# A nanobody against a peptidase M4 C-terminal domain

The binder covers a mostly helical surface and its adjoining loops on a peptidase M4 C-terminal domain-containing protein from Paramoeba aestuarina. Nothing here was made or tested: structures and binding effects alike are predictions.

Target: MRGTADNGGVHENSGIANLAYVLTVQGGVQPQLKSDEYVIPVGVTMSQQIYYLGFTHYLGHTSDFVDARVATVQAANTLYPDNYQVVDSTGNAWTAVGVVENN

Starting nanobody: QVQLQESGGGLVQAGGSLRLSCAASGSIPSRYQRTWYRQAPGKQREWVATMRSDGGTNYASSVEGRFTLSRDNAKNTVYLQMNSLKPEDTAVYYCNLVNVRGNYWGQGTQVTVSS

Structure prediction before any mutation:
């Protein structure tokens, strides 16, 4: 089990975001748990669009994984406003990989 | 939880201005995005502008140069100053807040721009 796999501890840039993306696409739980959060799958088509928009439009110059979580949820709101499950799954994937608010 | 209340909508002639307010109450974590969306009759809801918690802003191309976000942190309020309004800006404007705890919406405020 990783100690701080989110925005606080070790070097976790693209690896943590990639895990959140994979969970958004495929669903399930993260095997090395920060959380028991089950993610209902979104699928590749919507997940790709969400992450592309989130990272290109809603992230700032110097951003961490908490910022990335908020940006991708915002992108899901923008792209799929009537699909509440897609928005929830996007956020839940970040919870599942340990990106939550705590300093 | 977070509750959002929009205000400042109304009827205005083309070329006029309005300022929308979105007051947030409740416990607000330090990382968030505050966003305005709008929805005109018969159209999909569209993104208008976003302010990040660090103060950075992004605007849809259709409103850039005419609309400006600002905030008052003491009142937990974000403002959308809308200048040079056009009939195609007519819509219900919704404010939105996203943080790690949730995704929160206001009830919307009507903006009507007459020619």
């Amino acid at each position: 089990m990783r100690g701080t796999a989110d925005n606080g501890g070790v070097h976790e840039n693209s690896g943590i975001a990639n895990l959140a993306y994979v969970l958004t696409v495929q669903g399930g739980v993260q095997p090395q748990l920060k959380s028991d959060e089950y993610v209902i799958p979104v699928g590749v088509t919507m997940s790709q669009q969400i992450y592309y928009l989130g990272f290109t439009h809603y992230l700032g110059h110097t951003s961490d994984f908490v910022d990335a979580r908020v940006a991708t949820v915002q992108a899901a709101n923008t792209l799929y406003p009537d699909n509440y499950q897609v928005v929830d799954s996007t956020g839940n994937a970040w919870t599942a990989v340990g990106v939550v608010e705590n300093n | 939880q977070v509750q959002l209340q929009e205000s400042g909508g109304g009827l205005v002639q083309a070329g006029g201005s309005l300022r929308l307010s979105c007051a947030a109450s409740g416990s607000i974590p330090s990382r968030y995005q505050r966003t305005w969306y709008r929805q005109a009759p018969g159209k999909q809801r569209e993104w208008v502008a976003t302010m990040r918690s660090d103060g950075g802003t992004n605007y849809a191309s259709s409103v850039e140069g005419r609309f400006t976000l600002s905030r008052d942190n003491a009142k937990n309020t974000v403002y959308l100053q809308m200048n040079s309004l056009k009939p195609e800006d007519t819509a219900v404007y919704y404010c939105n807040l996203v943080n790690v705890r949730g995704n929160y919406w206001g009830q919307g405020t009507q903006v009507t721009v007459s020619s």

Numbering is sequential along each chain, without an antibody scheme. All changes are in the binder, and each candidate is compared with the baseline, the best design so far, initially the starting nanobody.

## Ser30Asn + Thr35Val

What do these CDR1 changes do? Predicted binding is reduced. Valine still touches target Gln74 but lacks threonine's hydroxyl and loses the hydrogen bond. Binder Tyr37 also loses its bond to Gln74, while Thr50 gains one. Residue 30 only grazes target Glu101 either way, so the missing hydroxyl is a plausible but unproven cause.

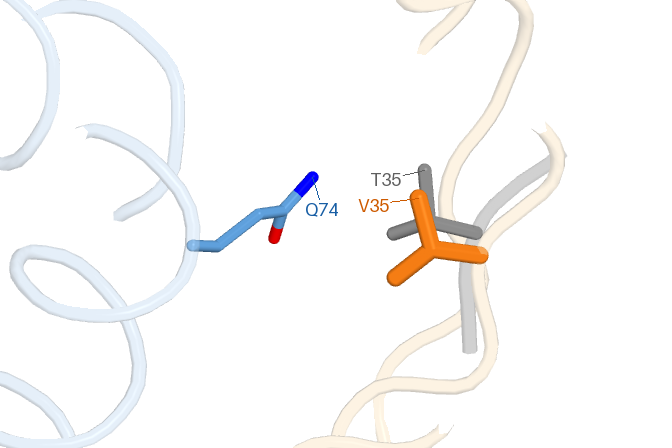
Thr35Val beside target Gln74, with the old side chain gray, the new one orange and target residues blue. Here and below, any dashes link polar atoms that lie close in one sampled model; the discussion ignores those that don't recur across predictions.

## Val100Ala

How does a smaller side chain fare in CDR3? A large loss is predicted, with no reliable binding pose. Binder Val100 rests against target Arg69 and Glu101, and its backbone hydrogen-bonds to Arg69. This baseline may depend on the packing that alanine trims away.

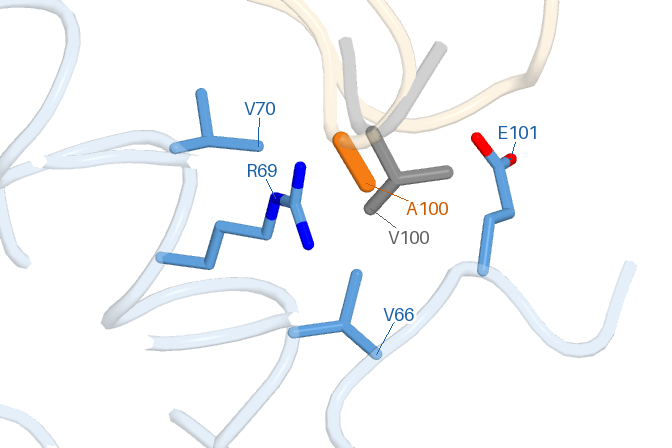
Val100Ala with target Val66, Arg69, Val70 and Glu101.

## Val100Asn + Asn103Leu

What if CDR3 gains polarity at one site and loses it at another? The pair is predicted to be very damaging, and its placement is uncertain. Asparagine replaces valine's nonpolar packing surface, and leucine cannot reproduce Asn103's hydrogen bond to target Asn77. Either could matter.

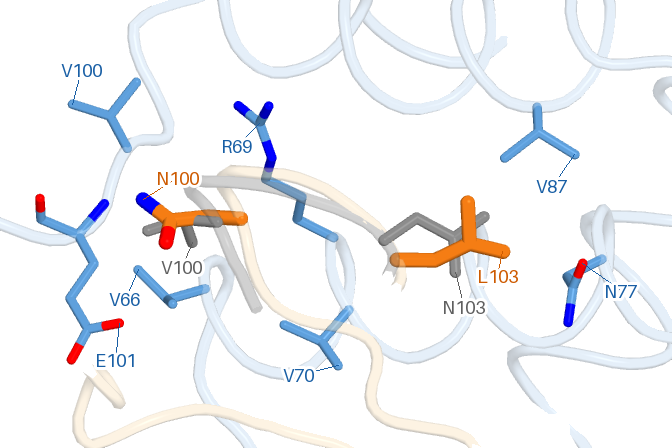
Val100Asn + Asn103Leu near target Arg69, Asn77 and Glu101.

## Ser30Val + Gln33Tyr

How do valine and tyrosine suit CDR1? They are predicted to weaken binding. Tyr33 keeps glutamine's hydrogen bond to the backbone of target Tyr58 and extends its packing from Val70 and Gln74 to Tyr58 and Ala71. However, binder Tyr37 trades side-chain bonds with target Gln74 and Thr78 for bonds with Asn77, and Val30 makes no lasting contact. The large ring may displace its neighbors, though its effect is not isolated.

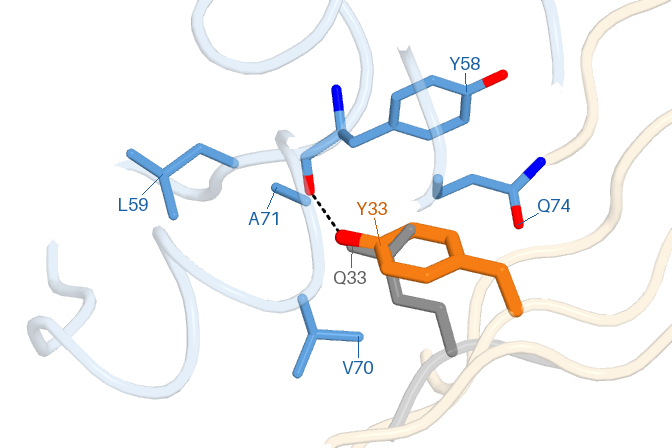
Gln33Tyr among target Tyr58, Val70, Ala71 and Gln74.

## Arg52His + Asn99Ser

What follows from shortening side chains in CDR2 and CDR3? Predicted binding falls sharply, and no dependable pose emerges. Arg52 lies against target Leu59, which histidine may not reach, while Asn99 only brushes target Val70. Neither change can be singled out.

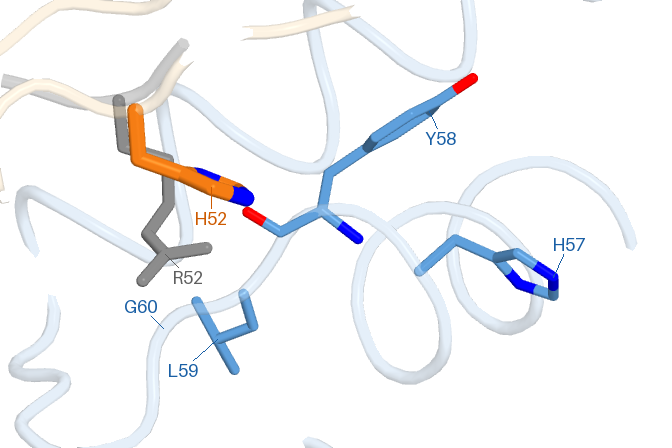
Arg52His near target His57, Tyr58, Leu59 and Gly60.

## Arg101Asn + Asn103Gln

What do these two CDR3 amides bring? The result is a predicted loss. Gln103 preserves the hydrogen bond to target Asn77, but the short, neutral Asn101 gives up arginine's salt bridge to target Glu101. That lost charge pairing may explain the decline.

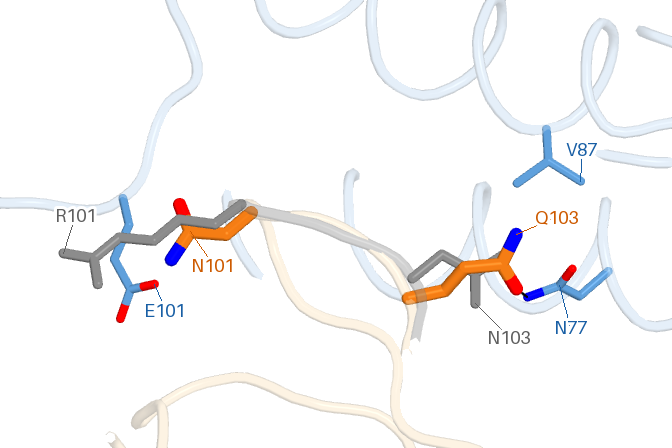
Arg101Asn + Asn103Gln near target Asn77, Val87 and Glu101.

## Thr35Gln

How does a longer polar residue fare at this CDR1 position? It is predicted to be very damaging, leaving no convincing complex. Threonine both touches and hydrogen-bonds to target Gln74. Glutamine can form hydrogen bonds too, but is probably too long for the space.

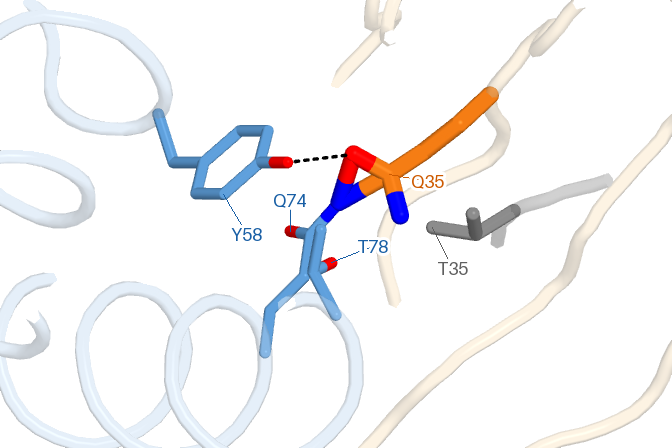
Thr35Gln with target Tyr58, Gln74 and Thr78.

## Gln33Met + Val100His

What happens with methionine in CDR1 and histidine in CDR3? Predicted binding is greatly reduced, with no settled pose. Methionine lacks the amide that bonds Gln33 to the backbone of target Tyr58, and histidine may crowd target Arg69 and Glu101. Their effects cannot be separated.

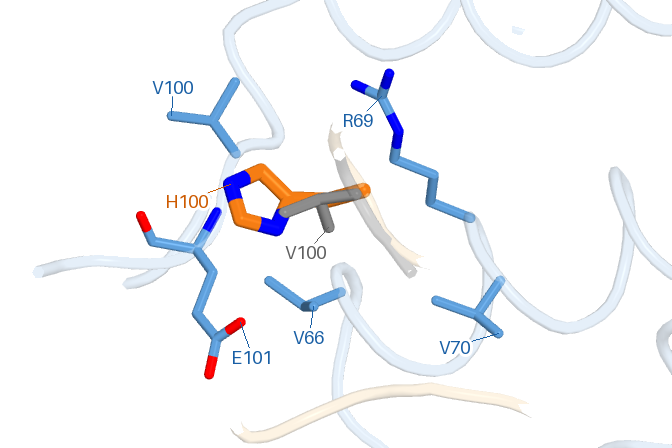
Val100His near target Val66, Arg69, Val70 and Glu101.

## Asn96Thr

What does threonine do at the base of CDR3? It is predicted to weaken binding severely, and the pose becomes unreliable. Asn96 hydrogen-bonds to target Gln74 and Asn77. A shorter, branched side chain may match neither its reach nor its fit within the binder.

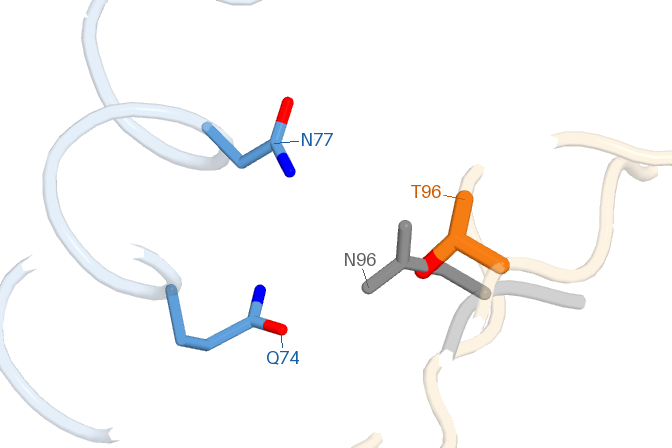
Asn96Thr beside target Gln74 and Asn77.

## Tyr32Phe + Asn96Ser

How does serine fare there, alongside phenylalanine in CDR1? A large loss is predicted, without a trustworthy pose. Tyr32 hardly meets target Val70, whereas Asn96 bonds to Gln74 and Asn77. Losing the amide is the likelier cause, though Tyr32's hydroxyl may also matter.

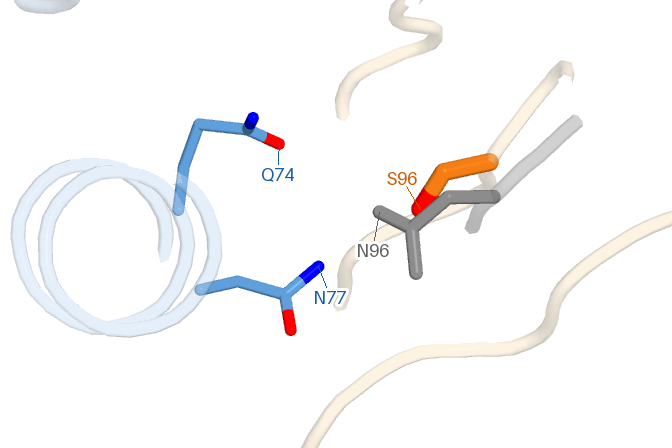
Asn96Ser beside target Gln74 and Asn77.

## Arg101Asn + Asn103Ser

What if Asn101 is paired with serine in CDR3? Predicted binding drops steeply, and the binder cannot be placed reliably. The charge that pairs with target Glu101 is again removed. The Gln103 version fared less badly, suggesting that serine is too short to reach target Asn77.

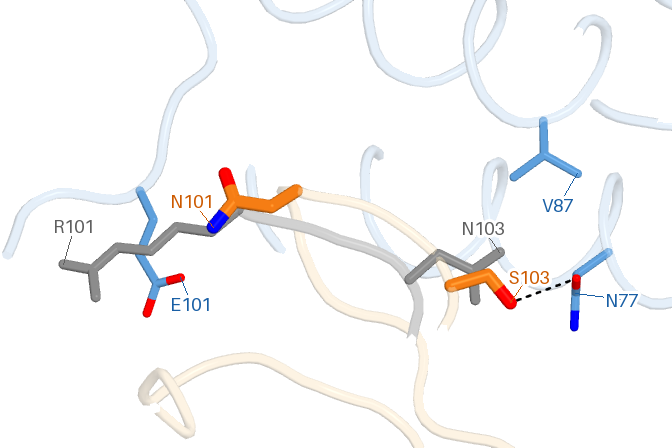
Arg101Asn + Asn103Ser near target Asn77, Val87 and Glu101.

## Thr35His

How does a ring fare at this CDR1 site? Histidine is predicted to be very damaging, yielding no credible pose. Like glutamine, it is larger than threonine, which suggests little room beside target Gln74.

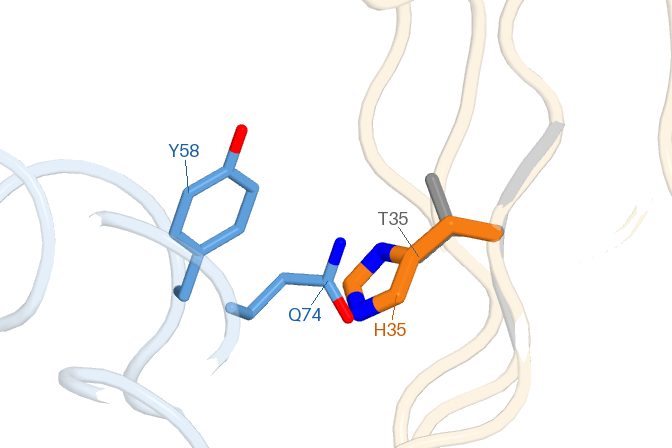
Thr35His laid onto the earlier design's pose, beside target Tyr58 and Gln74.

## Gln33His

What does histidine do elsewhere in CDR1? It is predicted to be advantageous, and this candidate becomes the baseline. His33 keeps the packing against target Val70 and Gln74, adds Tyr58 and Ala71, and hydrogen-bonds to Gln74 in place of the Tyr58 backbone. Binder Thr50 gains a bond to Gln74 as Tyr37 loses one. A compact polar ring seems to fill this site while still satisfying Gln74.

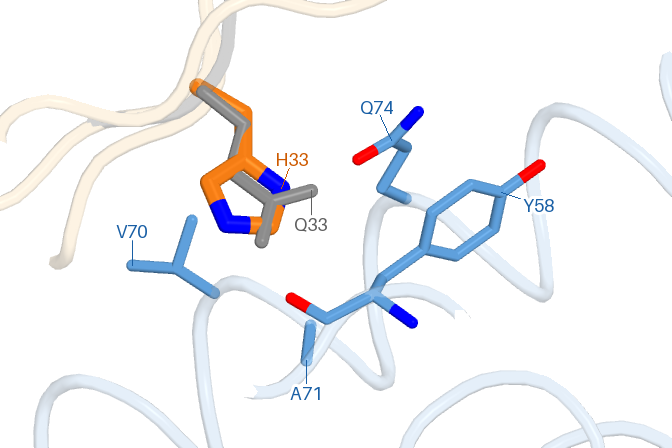
Gln33His among target Tyr58, Val70, Ala71 and Gln74.

## Pro29Gly + Arg31Lys

How do glycine and lysine suit CDR1? They bring a predicted gain and join His33 in the baseline. Lysine retains arginine's salt bridges to target Asp64 and Asp67 and its packing on Val66, and now also packs against Asp67. Residue 29 has no stable contact before or after. Lysine's fit, glycine's flexibility or both could be responsible.

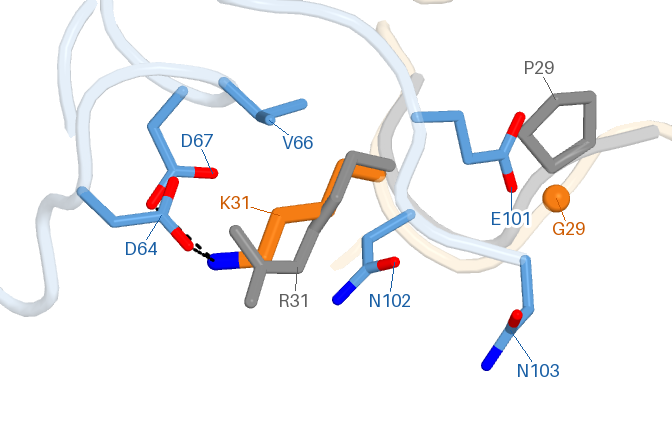
Pro29Gly + Arg31Lys near target Asp64, Val66, Asp67 and Glu101.

## Val100Ala

How does alanine in CDR3 fare on this baseline? It is predicted to be tolerated, with binding essentially unchanged, so the baseline stays. Ala100 loses packing against target Arg69 and Val100 but keeps its backbone bond to Arg69 and its contact with Glu101. The backbone of binder Ser30 gains a bond to that glutamate. The revised CDR1 apparently makes valine's bulk dispensable.

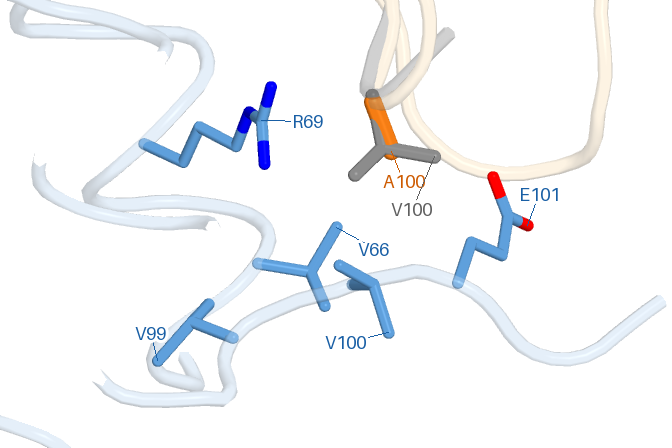
Val100Ala with target Val66, Arg69, Val100 and Glu101.

## Asn96Ser

What does serine alone do at the base of CDR3? It is predicted to weaken binding greatly. In this comparison both asparagine and serine only skim target Asn77, and binder Trp47 loses contact with target His57. These small differences do not explain so large a loss; Asn96 may help shape the loop.

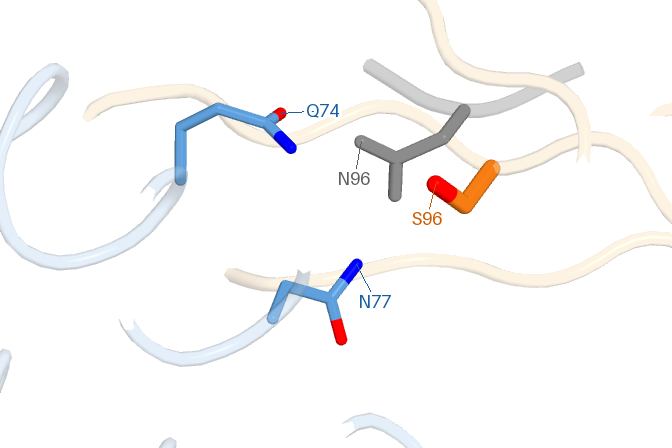
Asn96Ser near target Gln74 and Asn77.

## Asn99Asp + Val100Ala

What happens when aspartate accompanies alanine in CDR3? Predicted binding is improved, and both changes are kept. Ala100 holds the backbone bond to target Arg69. Binder Ser30 gains backbone and side-chain bonds to target Glu101, while binder Arg101 loses its salt bridge there. Alanine alone made no difference, which points to Asp99, by itself or with Ala100. Like asparagine, it scarcely touches target Val70, so its effect may be indirect.

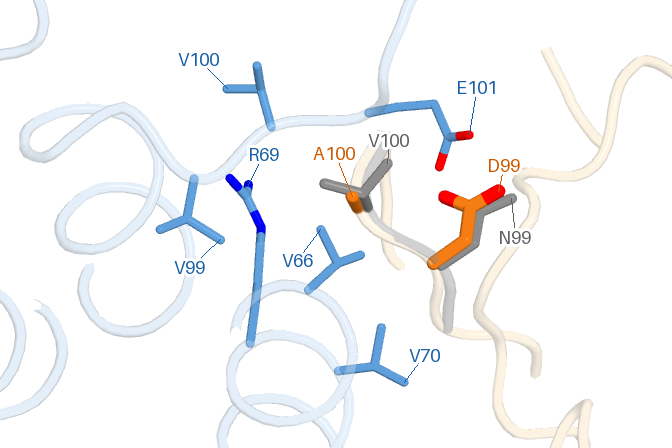
Asn99Asp + Val100Ala near target Val66, Arg69, Val70 and Glu101.

## Pro29Gly + Arg31Lys + Gln33His + Asn99Asp + Val100Ala

This combination is the best overall, with a confidently modelled interface and predicted binding far better than the starting nanobody's.

Final nanobody: QVQLQESGGGLVQAGGSLRLSCAASGSIGSKYHRTWYRQAPGKQREWVATMRSDGGTNYASSVEGRFTLSRDNAKNTVYLQMNSLKPEDTAVYYCNLVDARGNYWGQGTQVTVSS

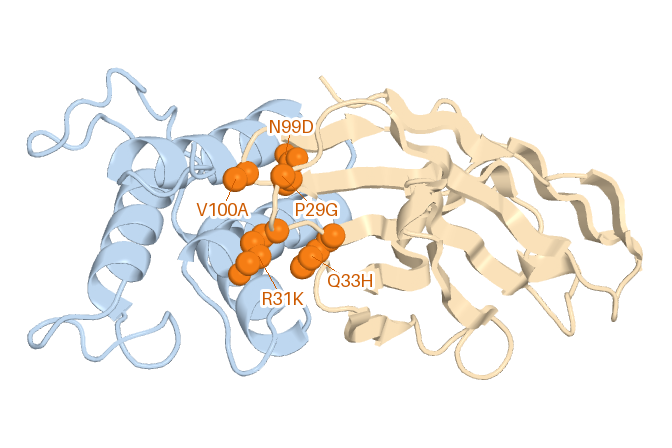
The final complex, with the target pale blue, the binder pale orange and side chains that differ from the start as orange spheres.

## What this target wants from a binder

The predictions favor a closely fitted polar network around target Gln74 and Asn77. Binder His33, Thr35 and Thr50 hydrogen-bond to Gln74, and Asn96 and Asn103 to Asn77. They favor a compact polar ring at 33, a small hydroxyl-bearing residue at 35, asparagine at 96 and an amide at 103.

Around this center, a positive charge at binder position 31 meets target Asp64 and Asp67, and Ser30 bonds to Glu101. Binder Val98 covers target Val70 and Val73, while framework Tyr37 and Trp47 pack against Thr78, though these three binder residues were never varied. With the revised CDR1, the predictions favor Asp99 beside Ala100, whose backbone holds target Arg69.

The changes to avoid are larger residues at 35 and serine or threonine at 96. Replacing Arg101, or putting asparagine or histidine at 100, also looks unfavorable, but only in paired changes. Context matters too: Val100Ala is a large predicted loss on the starting nanobody, yet is tolerated once CDR1 has changed.